The binder covers a stretch of β-strands and adjoining loops on the ATP synthase epsilon chain from Planctomycetota, where hydrophobic side chains lie among charged ones. It has 92 residues and meets this surface with two helices and their connecting loop.

Target: MGPPRADRLGVPAERSRRAPVSTFRCAIVTPTEQVLDEDVTEVEFPQWDGQRGLLKSAAPFVGRLGVGLLRIRTSSNGDKEFLLNGGFAELHDDKLVLLADEIMARDALDAVEAKKRLDAAIEALTQAGIHDLEARDRLDRERQVATAAVALSSNG

Starting binder: MSDEEIFEELKEIIKHLLKYSKNQSPELISEVLENVMEKAKDYVKENPEEIKEMFEELKKLNKEDKRALSILDRMIDALEDGDFEKLKNVFN

Backbone model:
């Protein structure tokens, strides 16, 4: 008597033993460097309205990246965490490309520098004219990034 | 999504691709461009003059970058010919 086969009986094969670590390709680049290009099992990234998680077979999309923690579970190199600020995500045919405007490994964040960045951002917003809404939006994004950098560096 | 929102999003994506193409593989950047243009194809087909104007605006923003100007000219040429397959080669 043969083992059950999904194609004949509709009964799933032994999922946990053969459940592959389902992987998809993830490439992360900035304008100047290639940060990562490897097989991954999960990616969590910030969008404008919160964190989004992706696994294999997610529906294709193009979307803007927000500010916050980028977390990647690689298939063979463990978890990697970054502070991400802006860019685009493109997913097509199970290949995720993150075009990151600014990215820094969480381990490379320095709490003193992050605090200085936050103080500078707050000062810049204090100096901004109330009539220049585009400048204020850009400066508010910088404040958000600095706030995230402080948070991610202080949990060390 | 409004036509104005689509226009601005496409413009920003293309600005990013131009910047990234300086140091990133042409194959990677072309793949992203193709996928983005495919998702926006109805907008592009219905608004060809707005897309051409977008590229001309981007040329003004990159007037001292001969590489970017050449890429943008090839994008304009591909759209005028209606041959989206030419987009595969604009970054080469």
């Amino acid at each position: 008597m043969g083992p059950p086969r999904a194609d004949r009986l509709g009964v799933p094969a032994e999922r946990s033993r053969r459940a592959p670590v389902s992987t998809f390709r993830c490439a992360i680049v900035t304008p100047t460097e290639q940060v990562l290009d490897e097989d991954v099992t999960e990616v969590e990234f910030p969008q404008w309205d919160g964190q989004r998680g992706l696994l294999k077979s997610a529906a294709p999309f193009v979307g803007r990246l927000g500010v916050g923690l980028l977390r990647i579970r690689t298939s063979s190199n463990g978890d990697k965490e970054f502070l991400l600020n802006g860019g685009f995500a493109e997913l097509h045919d199970d290949k995720l490309v993150l075009l990151a405007d600014e990215i820094m490994a969480r381990d490379a964040l320095d709490a003193v520098e992050a605090k200085k960045r936050l103080d500078a951002a707050i000062e810049a917003l204090t100096q901004a004219g109330i009539h220049d809404l585009e400048a204020r939006d850009r400066l508010d994004r910088e404040r958000q990034v600095a706030t995230a950098a402080v948070a991610l560096s202080s949990n060390g | 999504m409004s036509d104005e929102e689509i226009f601005e999003e496409l413009k920003e994506i293309i600005k990013h691709l131009l910047k990234y193409s300086k140091n990133q593989s042409p194959e990677l950047i072309s793949e992203v461009l193709e996928n983005v243009m495919e998702k926006a194809k109805d907008y592009v087909k219905e608004n060809p003059e707005e897309i051409k104007e977008m590229f001309e605006e981007l040329k003004k923003l990159n007037k001292e970058d001969k590489r970017a100007l050449s890429i943008l000219d090839r994008m304009i040429d591909a759209l005028e010919d209606g041959d989206f397959e030419k987009l595969k080669n604009v970054f080469n």

Nothing here is measured; every structure and outcome is computed. Mutations are always in the binder, and each trial modifies the incumbent, the best design so far.

## Trial 1

Problem: In helix 2, N35 hydrogen-bonds to target E90 and touches H92, while K39 rests on target F61. Is N35→Q with K39→E neutral for binding?

Solution: No, it is predicted to be highly detrimental. Q35 hydrogen-bonds to target H92 instead of E90, and E39 touches target F61 and V62. The displaced bond or the added acid near a hydrophobic patch could be responsible.

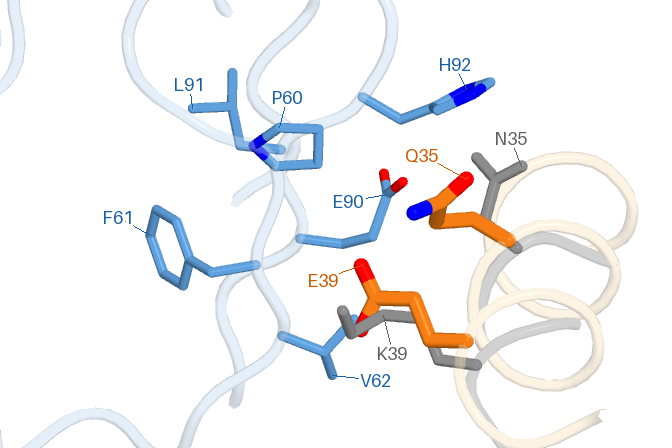
N35→Q and K39→E near target F61, V62, E90 and H92, with old side chains gray, new ones orange and target residues blue. Dashes in these pictures mark polar contacts in a single prediction; some don't hold up in repeat predictions, and the text doesn't count them.

## Trial 2

Problem: L17 in helix 1 grazes target L99, and N35 bonds to target E90. Does L17→F with N35→D strengthen, weaken or preserve binding?

Solution: It weakens it greatly, by this estimate. F17 packs against target L99, but binder Y20 loses target V29. D35 puts a negative charge beside target E90, plausibly replacing a hydrogen bond with repulsion.

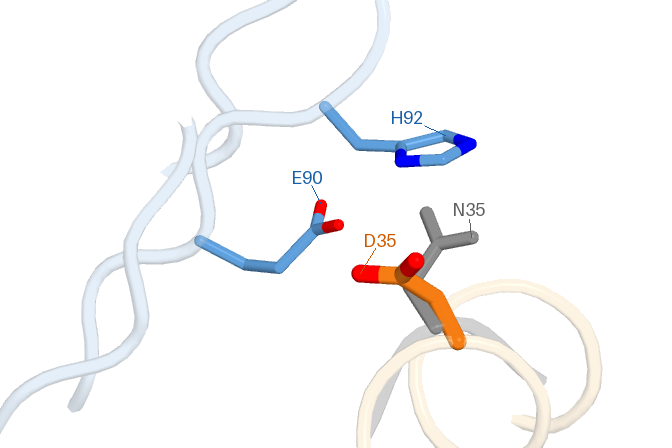
N35→D beside target E90 and H92.

## Trial 3

Problem: L28 in helix 2 lies against target V97, and K39 against target F61. True or false: L28→Y with K39→R would outperform the incumbent.

Solution: False, it is predicted to fall far short. Y28 spreads over target A27, V29 and V97, and R39 adds a bond to the target's P60 backbone. These richer contacts leave the loss unexplained.

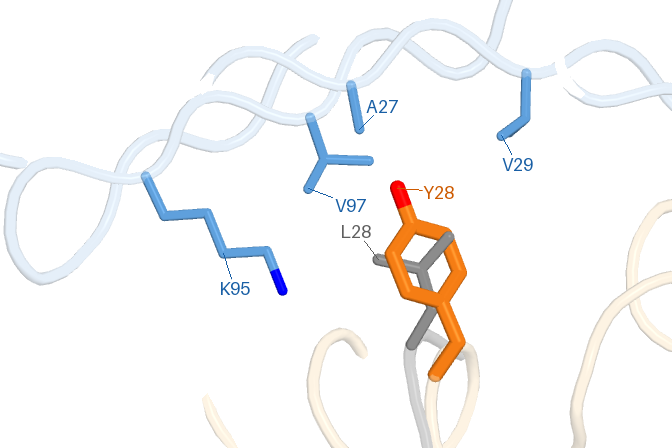
L28→Y among target A27, V29 and V97.

## Trial 4

Problem: H16 in helix 1 touches target F88 and hydrogen-bonds to D101; N35 bonds to target E90. Is H16→E with N35→E harmful or helpful?

Solution: Very harmful, the prediction suggests. No reliable bound arrangement emerges. Each mutation puts an acid where the partner was also an acid, so repulsion is a reasonable suspect.

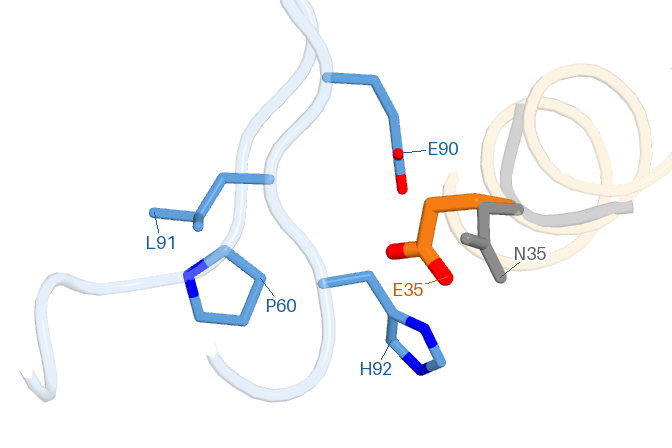
N35→E with target E90 and H92.

## Trial 5

Problem: I13 in helix 1 contacts target V62 and F88, and L28 contacts target V97. Is I13→V with L28→V a neutral change?

Solution: No, the modelled effect is severely detrimental. V13 keeps only target F88, and V28 hardly reaches target V97. The shorter side chains probably underfill the interface, despite a new salt bridge from binder E9 to target R64.

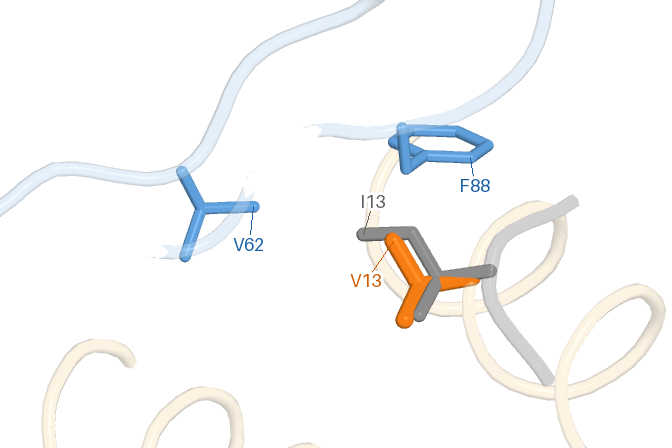
I13→V next to target V62 and F88.

## Trial 6

Problem: E9 in helix 1 brushes target R64 and F88, while I13 sits on target V62 and F88. What is the best estimate for E9→P with I13→T?

Solution: Much weaker predicted binding. P9 just skims target V62, and T13 retains only F88. Proline may disturb the helix, and threonine offers less hydrophobic surface. Binder K19 gains a salt bridge to target D101, without rescuing the design.

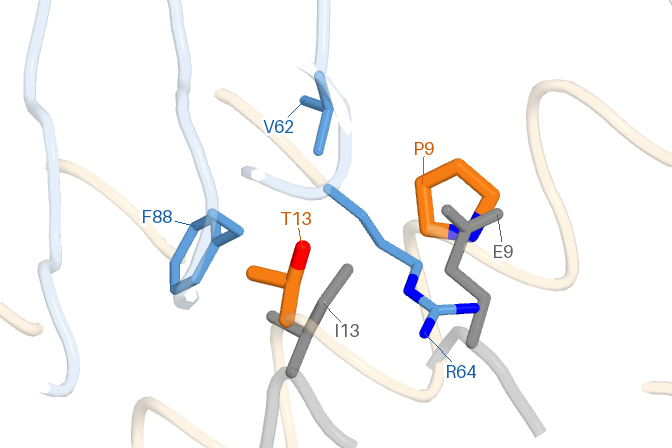
E9→P and I13→T near target V62, R64 and F88.

## Trial 7

Problem: Loop residue N23 hydrogen-bonds to the target's P31 backbone, and V32 in helix 2 touches target E90 and V97. True or false: N23→L with V32→K would beat the incumbent.

Solution: False, it is expected to do far worse. The complex cannot be modelled with confidence. Leucine's side chain cannot hydrogen-bond, and lysine may be costly to bury against target V97, even with E90 nearby.

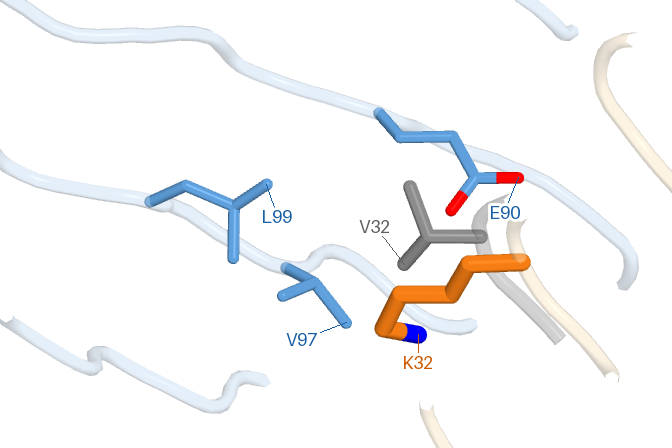
V32→K with target E90, V97 and L99.

## Trial 8

Problem: N23 bonds to the target's P31 backbone. Its loop neighbour Q24 touches target V29 and bonds to the backbone of T30 and E33. Does N23→T with Q24→L harm or help?

Solution: It harms considerably, as computed. T23 bonds to the target backbone at T30, P31 and T32, while L24 keeps only target V29. Binder V32 also loses target V97. Leucine may suit this polar edge poorly, though its effect is not isolated.

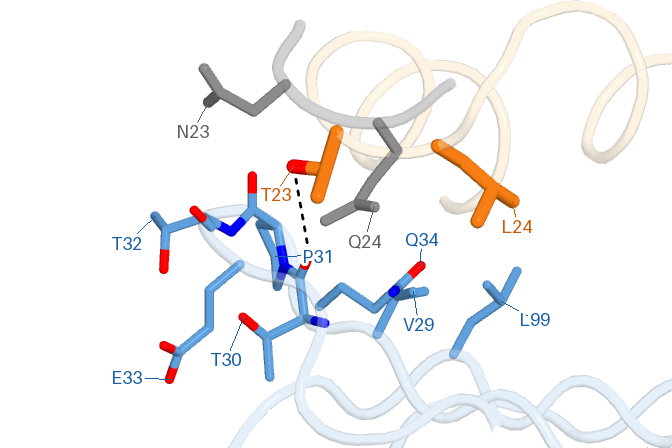
N23→T and Q24→L along target V29 to E33.

## Trial 9

Problem: Q24 bonds to the target backbone, and L28 rests on target V97. Does Q24→M with L28→M leave binding unchanged?

Solution: No, predicted binding suffers badly. M24 touches target V29 and L99, M28 touches target A27 and V97, and the binder shifts position. Two flexible, nonpolar side chains may favor a different, poorer fit.

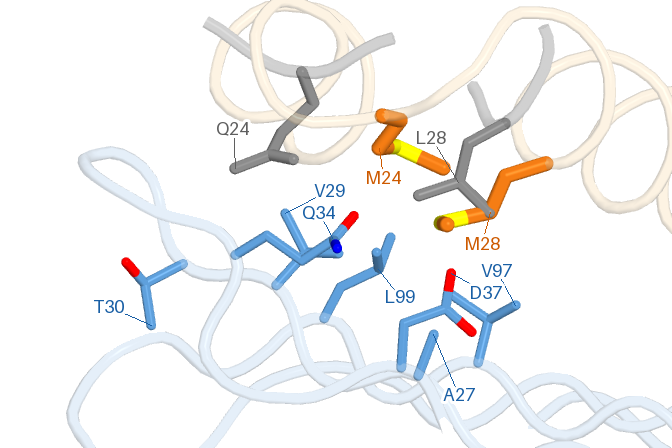
Q24→M and L28→M near target A27, V29, V97 and L99.

## Trial 10

Problem: Y20 in helix 1 nestles against target V29, T30, P31 and L99, hydrogen-bonding to D101 and the backbone from L99 to D101. V32 touches target E90 and V97. Would Y20→Q with V32→S strengthen, weaken or preserve binding?

Solution: Weaken it sharply, by this estimate. Q20 keeps the same packing partners and bonds to the target's V29 and A100 backbone, but loses D101. S32 no longer reaches target V97. Both changes likely bury less hydrophobic surface.

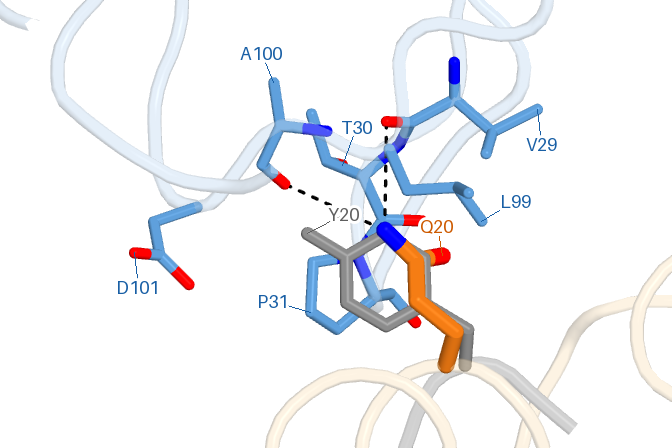
Y20→Q amid target V29, T30, P31, L99, A100 and D101.

## Trial 11

Problem: E12 in helix 1 leans on target F88, and N35 bonds to target E90. True or false: E12→W with N35→L would bind better than the incumbent.

Solution: False, it is predicted to trail by a wide margin. W12 covers target R64 and F88, and L35 touches target V62, E90 and H92. The added packing seems not to repay the lost E90 bond and binder V32's lost contact with target V97.

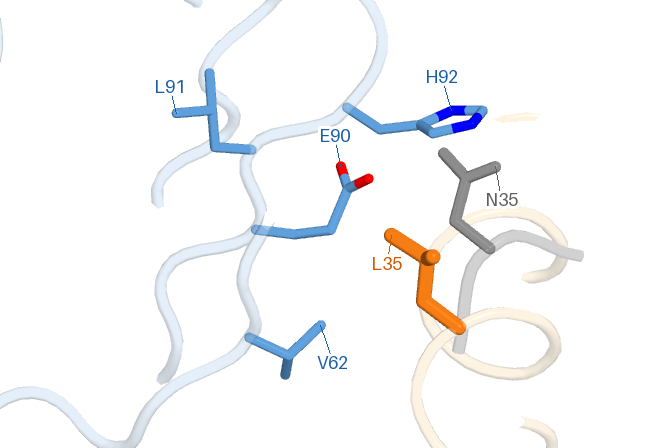
N35→L beside target V62, E90 and H92.

## Trial 12

Problem: Q24 contacts target V29, T30 and E33, while V32 contacts target E90 and V97. Is Q24→D with V32→N harmful or helpful?

Solution: Decidedly harmful in the model. D24 makes a backbone bond with target T32 but lies against acidic E33. N32 bonds to target E90, yet both it and binder L28 lose target V97. Uncovering that hydrophobic residue may outweigh the new bonds.

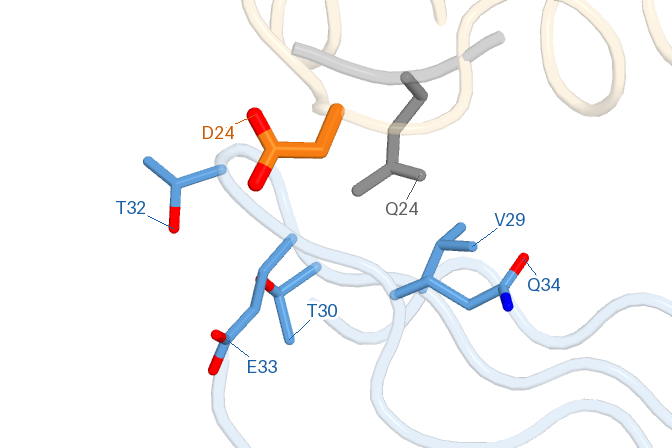
Q24→D near target V29, T30, T32 and E33.

## Trial 13

Problem: E12 touches target F88, and N35 sits against target E90 and H92. Is E12→Q with N35→Y neutral?

Solution: No, it is computed to be strongly detrimental, with no dependable placement of the binder. Tyrosine may be too bulky here. Every replacement of N35 has accompanied a large loss, although always with another mutation.

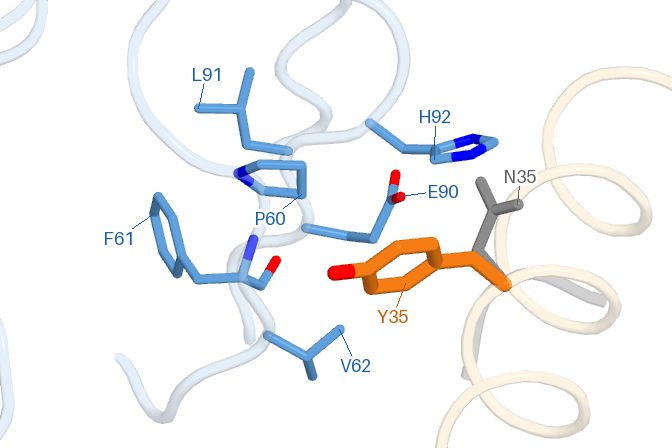
N35→Y with target V62, E90 and H92.

## Trial 14

Problem: E12 rests on target F88; Q24 touches target V29 and bonds to the T30 and E33 backbone. Does E12→D with Q24→P strengthen, weaken or preserve binding?

Solution: It strengthens it, by this estimate, and this design becomes the incumbent. D12 keeps target F88 and forms a salt bridge with R64. P24 lies against target E33, while binder N23 now bonds to the target backbone at T30, P31 and E33.

Proline may stiffen the loop so that N23 takes over the bonds Q24 made, which would explain its faring better than leucine, methionine or aspartate. The salt bridge could equally deserve the credit.

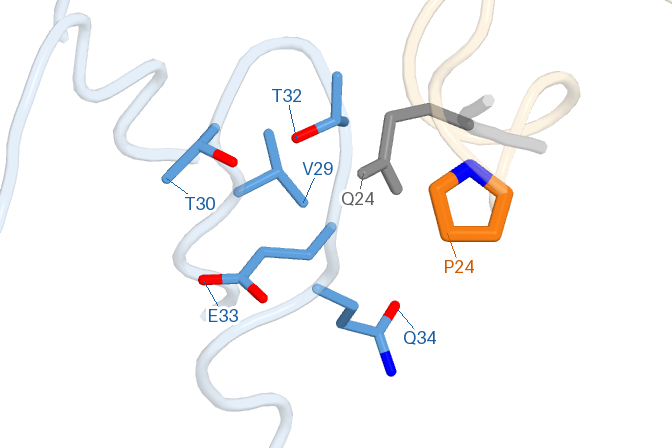
Q24→P beside target T30, T32 and E33.

## Trial 15

Problem: In helix 2, I29 grazes target V29 and L99, and E31 forms a salt bridge with target K95. True or false: I29→K with E31→D would outperform the new incumbent.

Solution: False, it is predicted to underperform badly. Neither new residue holds a lasting contact, and binder Y20 and N23 lose some of their hydrogen bonds. Aspartate is probably too short for target K95, and lysine may unsettle the nearby hydrophobic packing.

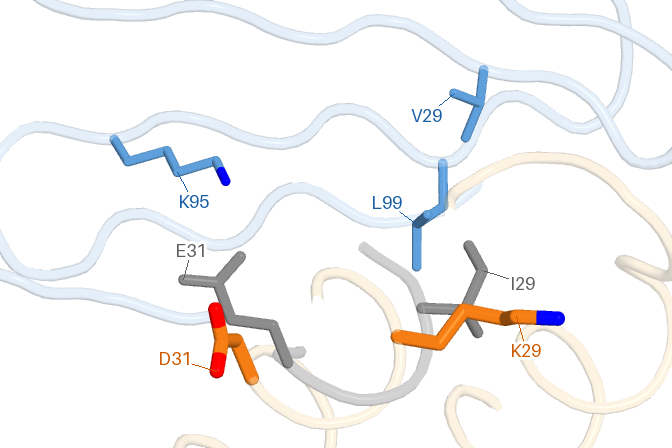
I29→K and E31→D with target V29, K95 and L99.

## Trial 16

Problem: I13 contacts target V62 and F88, and N23 bonds to the target backbone at T30, P31 and E33. Is I13→F with N23→T harmful or helpful?

Solution: Neither, apparently: the prediction is about level, so the incumbent stays. F13 packs against target F88 alone, and T23 only brushes target T30 and P31. A favorable aromatic contact might offset the lost loop bonds, or both mutations might matter little.

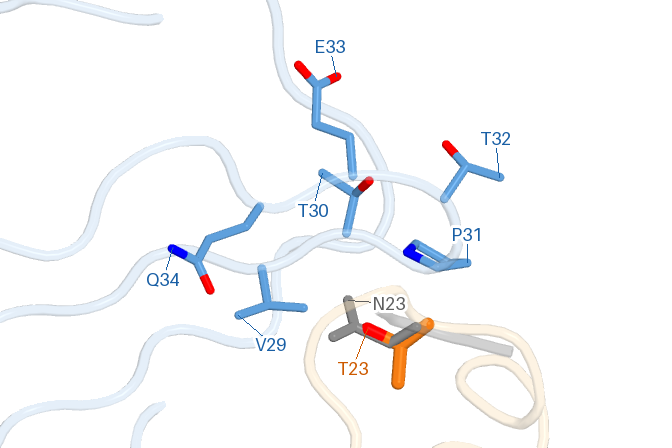
N23→T along target T30, P31 and E33.

## Trial 17

Problem: I13 touches target V62 and F88, whereas binder V90, in a loop, makes no persistent target contact. Is I13→F with V90→A neutral for binding?

Solution: No, it is predicted to be beneficial, and both mutations are kept. F13 meets target F88, binder V36 packs against target V62, and A90 stays clear of the target. With N23 retained, an advantage from phenylalanine may now show, since it offers F88 more surface than valine or threonine. An indirect effect of A90 remains possible.

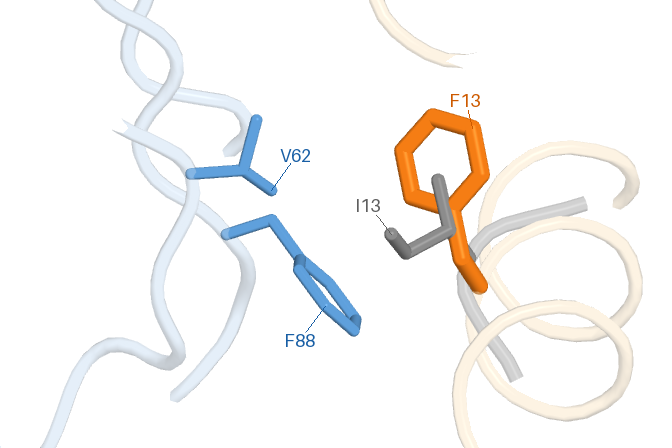
I13→F next to target V62 and F88.

## What the target wants

The best design comes from trial 17 and carries E12→D, I13→F, Q24→P and V90→A. It is predicted to bind far better than the start, with a confidently modelled interface.

Final binder: MSDEEIFEELKDFIKHLLKYSKNPSPELISEVLENVMEKAKDYVKENPEEIKEMFEELKKLNKEDKRALSILDRMIDALEDGDFEKLKNAFN

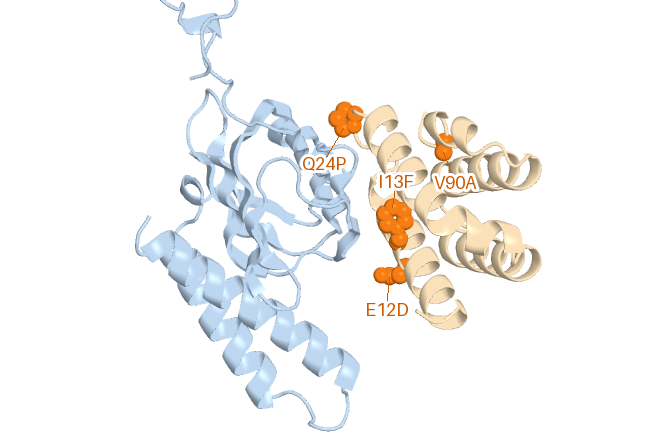
The final complex, with the target pale blue, the binder pale orange and side chains that differ from the start as orange spheres.

Because mutations came in pairs, preferences at single positions are inferences. In helix 1, the predictions favor a short acid at 12 for target R64, an aromatic at 13 with H16 against target F88, and tyrosine at 20 to combine packing with hydrogen bonds around target L99 to D101. In the loop, they favor N23 bonding to the target backbone beside a rigid P24, with binder S25 bonding to target Q34.

In helix 2, they favor medium-sized hydrophobic residues, L28 and V32 on target V97 and V36 on target V62. Alongside these, glutamate at 31 reaches target K95 and asparagine at 35 bonds to target E90.

The predictions disfavor acids facing target E90 or D101, smaller side chains at 13 and 28, polar ones at 32, and bulk added at 28 or 35 merely to make more contacts.